# Side-chain replacements in a minibinder for an ArsR-type domain

The target is an HTH arsR-type domain-containing protein from Hyphomicrobiales.

Target sequence: MTSQPSSGETSSGPPSPGQDFTGRDITVLAGQARKASDVLKALSHETRLLILWLLSENEKSVSELEELLALPQAAVSQQLARLRLDHLVSTRREGRIIHYSITNPEVSAVVTSLYDLLCGTADQES

Starting binder: SSHLTKEEIKEVKKEARETIKKLEKLGFDIKGFKAEFLYHYEGGISEDEAVEGLAEIFDVTDPEEKREIRELFRLLRLLKENQ

Modelled complex:
Amino acid sequence: MTSQPSSGETSSGPPSPGQDFTGRDITVLAGQARKASDVLKALSHETRLLILWLLSENEKSVSELEELLALPQAAVSQQLARLRLDHLVSTRREGRIIHYSITNPEVSAVVTSLYDLLCGTADQES
Amino acid sequence: SSHLTKEEIKEVKKEARETIKKLEKLGFDIKGFKAEFLYHYEGGISEDEAVEGLAEIFDVTDPEEKREIRELFRLLRLLKENQ
Repeated sequence: MTSQPSSGETSSGPPSPGQDFTGRDITVLAGQARKASDVLKALSHETRLLILWLLSENEKSVSELEELLALPQAAVSQQLARLRLDHLVSTRREGRIIHYSITNPEVSAVVTSLYDLLCGTADQES
Repeated sequence: SSHLTKEEIKEVKKEARETIKKLEKLGFDIKGFKAEFLYHYEGGISEDEAVEGLAEIFDVTDPEEKREIRELFRLLRLLKENQ
């Protein structure tokens, strides 16, 4: 006796207007895509990306970033100012020392995920 | 009208170094100050508002320290505008 082919295939035409592939509202998905695009545009600079990767470990002062990156203070300060204007980093005061950190967990998650994907396990033991 | 001669830029640099030394003796993070100066300057807010923001960031209540912060901001702005 031969078995019949299975039936009940999942039918999927194009999503309804205002919905994505998973049934979500396409307007909401488009808004999320715009936010992600803005973050990616801000990350599209080698020095800014390096700064964000270092900050994903913990907060740091300008002096610590200069030392870790081996870059002049002016170069670090210029990119920190850009990140501040883009709302990607925030400040915390400790006495009269300023520490920089990533502003929100979504940005931190993107930065960390990008690091893990591109750098793999090489940094996990250091 | 705001452009400085080469000699005037040299004097502004000297004054900025002197003001920086005063603030360093008071414990200020000058490298952090310069980064936050750029943030305020490029954000396009007035000198008065920027000085208030910097005073808040550094928890400055002493009028003399605030005057030094305003002076350093003014000097850094002059240097930035005359690059």

All binding outcomes here, like the structures they rest on, are computed rather than measured.

## Near the target's Arg93 and Arg96

The binder's Ile57, in helix 3, rests against the target's Ile98 and hydrogen-bonds through its backbone to Arg93. What is the expected effect of I57L on binding?

It is expected to enhance binding, and this design becomes the parent, the base for further replacements. Leucine keeps both interactions, so the contacts do not explain the gain. Its different branching may simply fit better.

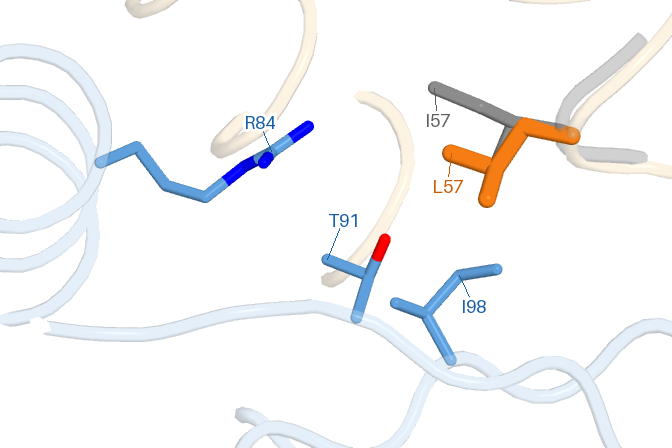
I57L beside the target's Arg84, Thr91 and Ile98, with the old side chain gray, the new one orange and target residues blue. The close-ups each come from a single predicted structure, whose polar contacts are dashed; the text goes by what most predictions agree on, which may be fewer bonds.

The binder's Phe28, in a loop, lies against the target's Arg96. How does the F28L design stack up against the parent?

It is predicted to fall far behind. Leu28 only grazes Arg96, the binder's Phe58 loses its contact with that arginine, and Leu57 loses its backbone bond to the target's Arg93. New contacts from helix 2 to the target's Leu80 and Gln78 apparently cannot make up for this loosening.

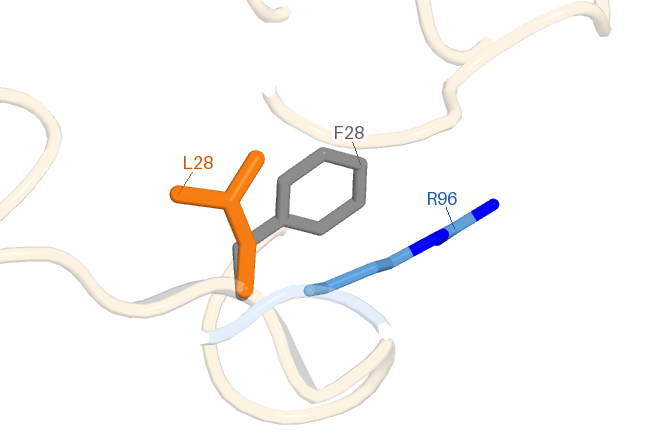
F28L with the target's Arg96.

## Helix 2 and the loop leading into it

Tyr39, in the binder's helix 2, covers the target's Ala81, Arg84 and Leu85. What is the expected affinity change for Y39V?

None to speak of is predicted, and the parent keeps tyrosine. Valine reaches the same residues, which suggests that this largely nonpolar patch requires neither an aromatic ring nor a hydroxyl.

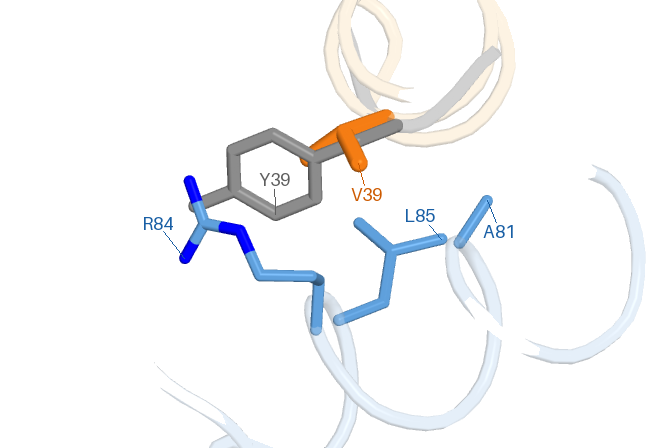
Y39V with the target's Ala81, Arg84 and Leu85.

The binder's Glu36 forms a salt bridge with the target's Arg84, and both touches and hydrogen-bonds to Tyr100. Is it true that E36A would leave binding unaffected?

No, predicted binding drops sharply, and the binder can no longer be placed reliably on the target. Alanine has neither the charge to pair with arginine nor an oxygen to accept tyrosine's hydrogen bond, a likely reason for the loss.

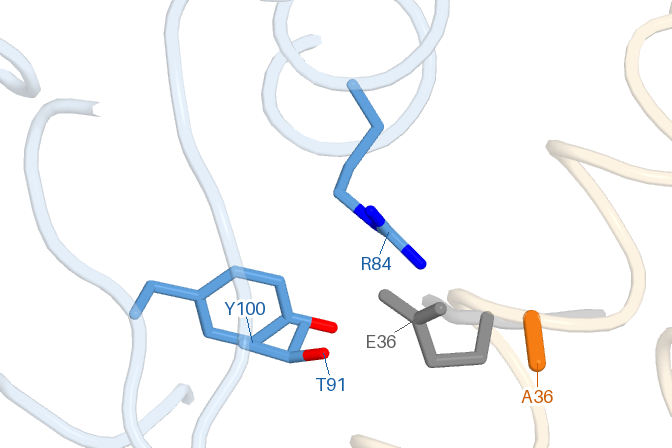
E36A laid onto the parent's pose, with the target's Arg84, Thr91 and Tyr100.

The binder's loop residue Asp29 makes a backbone-to-backbone hydrogen bond with the target's Arg96, touches Ile97 and hydrogen-bonds to the backbone of Ile98. Is the binder improved by D29Y?

It appears not; predicted binding is much worse, and the docking becomes uncertain. A short carboxylate is well suited to accepting a bond from a nearby backbone amide, and a tyrosine ring probably cannot reproduce that geometry.

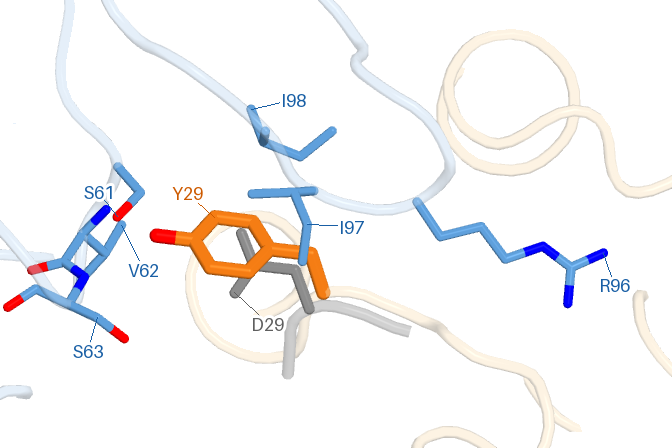
D29Y laid onto the parent's pose, with the target's Ser61, Val62, Ser63, Arg96, Ile97 and Ile98.

The parent's Tyr39 still sits on the target's Ala81, Arg84 and Leu85. What should Y39L do to binding?

It is expected to diminish binding greatly, leaving no trustworthy pose. The contacts do not explain why valine is tolerated and leucine is not. Shape may matter, but being hydrophobic is evidently not enough.

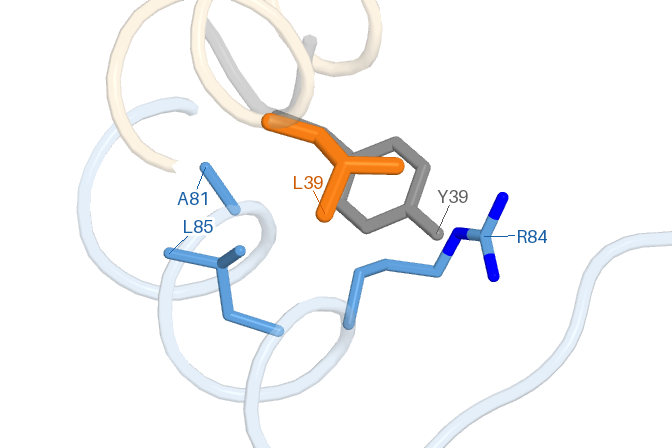
Y39L with the target's Ala81, Arg84 and Leu85.

## Helix 4 and the loop facing the target's Arg96

Glu65, in the binder's helix 4, forms a salt bridge with the target's Arg96. How does the E65A design compare with the parent?

It comes out far behind in the prediction. Ala65 has no consistent contact with the target, and the binder adopts a different pose. The charge pair probably helps set the orientation of the whole binder.

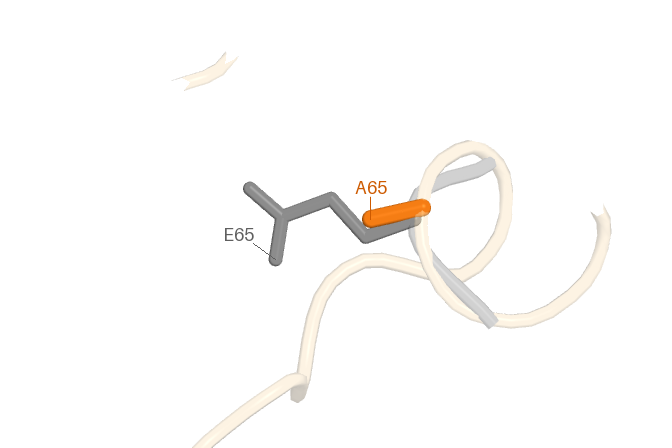
E65A with the parent laid onto the variant's pose, where no target residue is near enough to draw.

The binder's Asp29 ties its loop to the target's Arg96, Ile97 and Ile98. What affinity change is expected for D29A?

A large decrease is predicted, with no dependable placement of the binder. Since small alanine fares as poorly as bulky tyrosine, crowding alone is an unlikely cause. Both remove the carboxylate that presumably holds the target's Ile98 backbone.

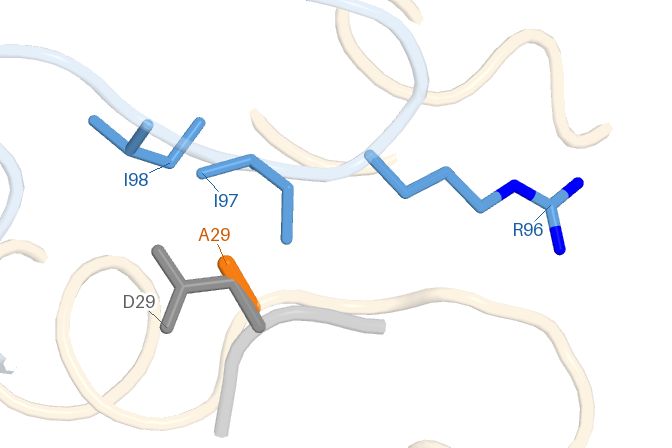
D29A laid onto the parent's pose, with the target's Arg96, Ile97 and Ile98.

Gly27, in the same binder loop, only brushes the target's Arg96 and Ile97. Would G27T leave binding as it is?

No, modelled binding falls steeply and the pose becomes uncertain. Such faint contacts do not account for this. Glycine permits backbone angles that are unfavorable for threonine, so the replacement may distort the loop that presents the binder's Phe28 and Asp29.

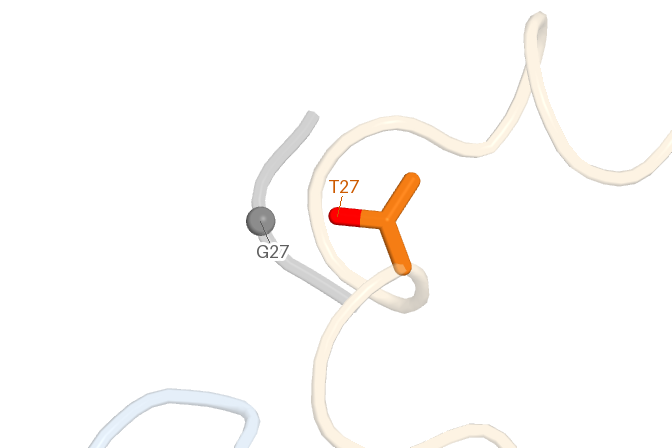
G27T laid onto the parent's pose, with no target residue near enough to draw.

## Around the target's Gln73

Lys34, in the binder's helix 2, leans on the target's Gln73. Does K34A improve the binder?

It appears not; predicted binding worsens. Ala34 only skims Gln73 and Ser77, and the binder's Lys31 stops nestling against the target's Glu66. Lysine's long side chain probably supplies reach that a methyl group lacks.

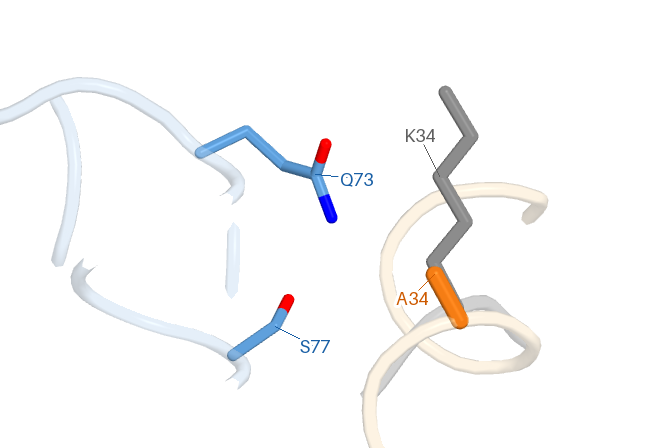
K34A with the target's Gln73 and Ser77.

The binder's Lys31 touches the target's Val62, Ser63, Glu66 and Gln73, forming a salt bridge with Glu66. What effect is K31H expected to have?

It is expected to enhance binding, and this design, which also carries I57L, becomes the parent. His31 gives up the Ser63 contact, keeps the others and exchanges the salt bridge for a hydrogen bond to Glu66. A compact, less flexible ring may suit this partly polar site better than a long lysine.

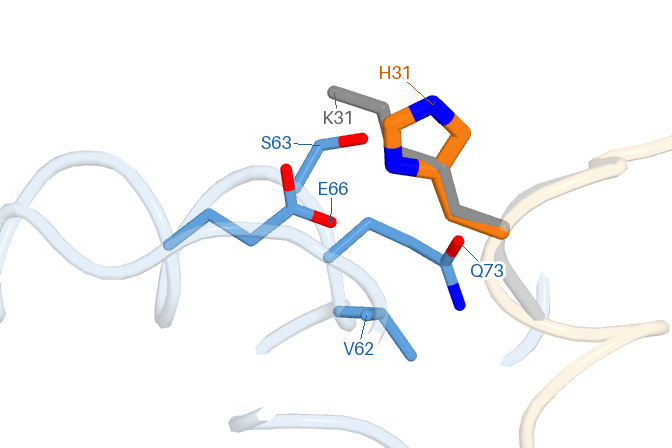
K31H with the target's Val62, Ser63, Glu66 and Gln73.

## The target's arginines and helical face

In this parent, the binder's Phe28 still rests on the target's Arg96. Where does the F28E design stand relative to it?

It is predicted to trail by a wide margin. Glu28 does form a salt bridge with Arg96, but the binder's Asp29 loses its backbone bond to that residue. The new charge pair may come at the expense of the loop's alignment.

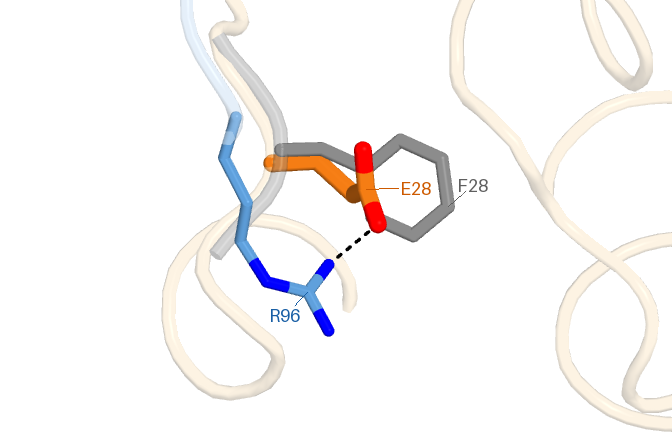
F28E with the target's Arg96.

Leu38, in the binder's helix 2, lies along the target's Ser77 and Gln78. What is the expected affinity change for L38K?

A decrease is predicted. Lys38 touches Ser77 and hydrogen-bonds both to it and to the target's Ala74 backbone. However, the Gln78 contact disappears, and the binder's Glu36 no longer rests against the target's Tyr100. The added bonds may not repay the lost packing and the cost of drawing a charge away from water.

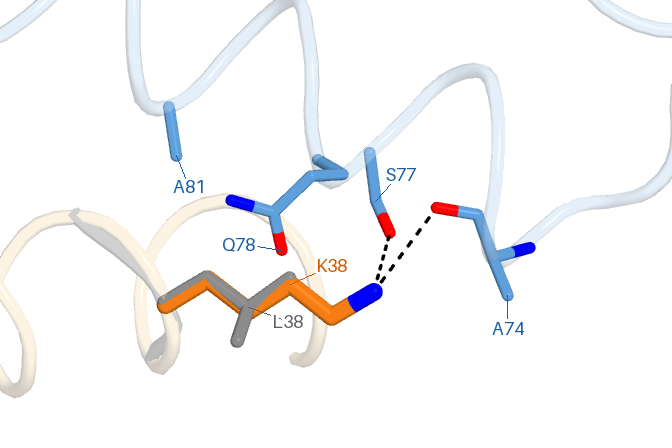
L38K with the target's Ala74, Ser77, Gln78 and Ala81.

The binder's Glu65 pairs with the target's Arg96. Is it true that E65L would make no difference to binding?

No, binding is predicted to drop heavily, and no convincing pose emerges. Leucine retains much of glutamate's bulk, yet like alanine it is a major setback. The missing negative charge is the likely common cause.

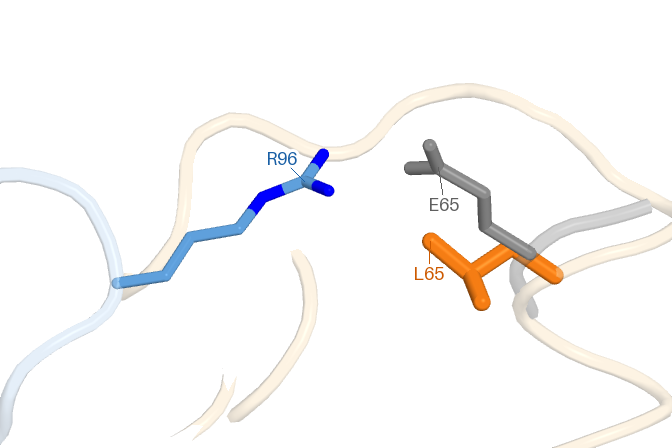
E65L laid onto the parent's pose, with the target's Arg96.

The binder's Glu36 links the target's Arg84 and Tyr100. Is the binder improved by E36S?

It appears not; computed binding is far weaker, and the binder's position is in doubt. Serine can hydrogen-bond, but it is uncharged and probably too short to reach both partners. Polarity alone does not seem to suffice.

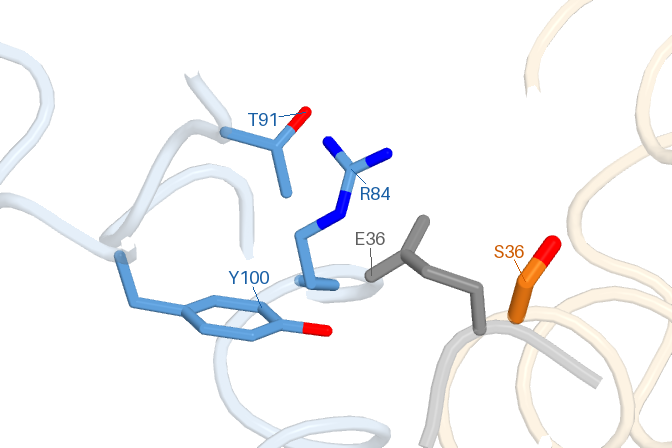
E36S laid onto the parent's pose, with the target's Arg84, Thr91 and Tyr100.

Asp59, in the binder's loop after helix 3, touches the target's Arg93 and forms a salt bridge with it. What is the expected effect of D59Q?

It is expected to have essentially no effect, so aspartate stays. Gln59 still touches Arg93 and now hydrogen-bonds to it. A neutral polar partner seems adequate for this arginine.

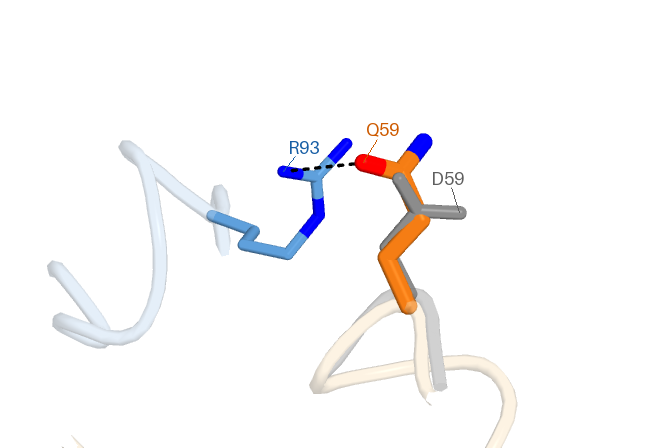
D59Q with the target's Arg93.

The binder's Phe28 sets its ring against the target's Arg96. How does the F28I design stack up against the parent?

The two are predicted to be roughly level, and phenylalanine is retained. Ile28 keeps the contact with Arg96. The binder's Phe58 no longer lies against that arginine, but its backbone and that of Asp59 gain hydrogen bonds to it, perhaps in compensation. Given the leucine and glutamate results, this position seems to need a nonpolar side chain shaped to stay against Arg96, though not necessarily an aromatic one.

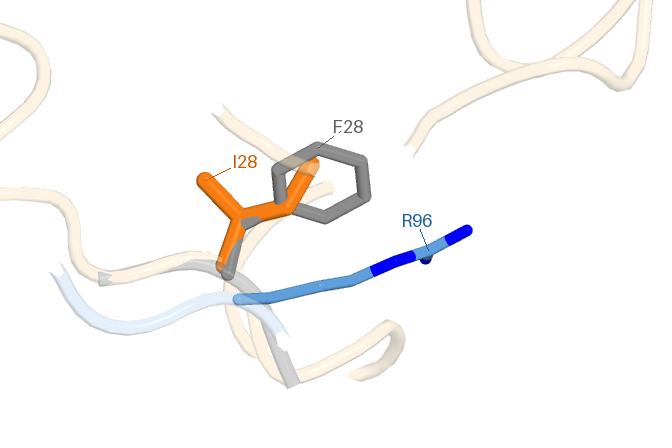
F28I with the target's Arg96.

The carboxylate of the binder's Glu36 engages the target's Arg84 and Tyr100. What affinity change is expected for E36R?

A large decrease is predicted, and the docking is unreliable. Arginine has length, but it would put a positive charge beside Arg84. Like alanine and serine, it lacks the carboxylate that this site appears to need.

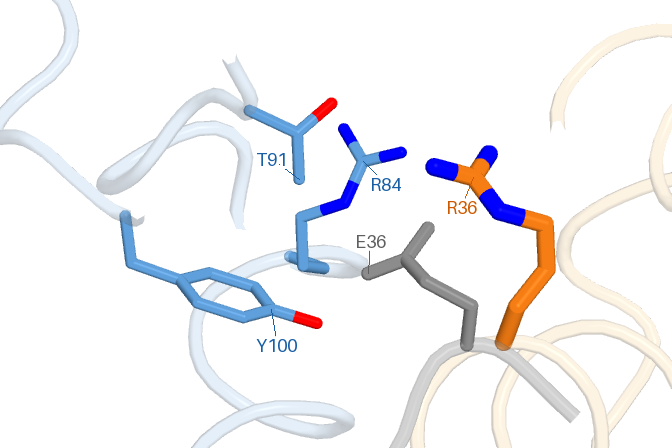
E36R laid onto the parent's pose, with the target's Arg84, Thr91 and Tyr100.

## What the target wants from a binder

The best design carries I57L and K31H. It is predicted to bind far better than the starting binder, with a confidently modelled interface.

Final binder: SSHLTKEEIKEVKKEARETIKKLEKLGFDIHGFKAEFLYHYEGGISEDEAVEGLAELFDVTDPEEKREIRELFRLLRLLKENQ

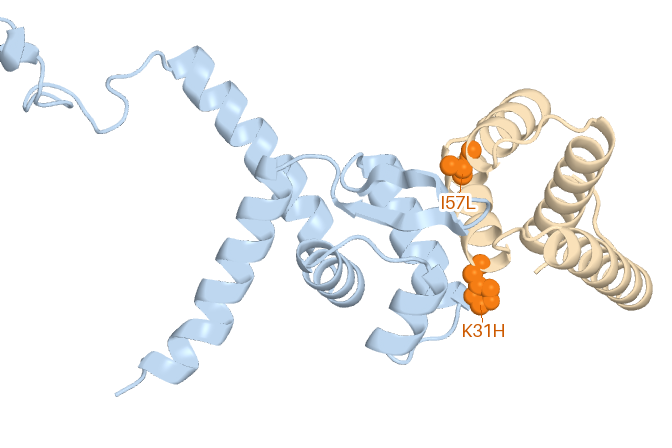
The whole final complex, with the target pale blue, the binder pale orange and the side chains that differ from the start as orange spheres.

The predictions favor acidic side chains at three binder positions: Glu36 for the target's Arg84 and Tyr100, Glu65 for Arg96, and Asp29 for the Ile98 backbone. Every replacement tried at these sites is a large predicted loss. Binder position 59 is more forgiving, accepting aspartate or glutamine opposite the target's Arg93.

Elsewhere on the binder, they favor Leu57 against the target's Ile98, His31 beside Val62, Glu66 and Gln73, the long Lys34 on Gln73, and nonpolar Leu38 along Ser77 and Gln78. Gly27 is best kept, probably for the loop's shape. Position 28 takes phenylalanine or isoleucine, and position 39 takes tyrosine or valine.

The predictions argue against leucine at 28 or 39, even though it resembles residues tolerated there. They also disfavor glutamate at 28 and lysine at 38, where new polar bonds come with the loss of existing contacts elsewhere.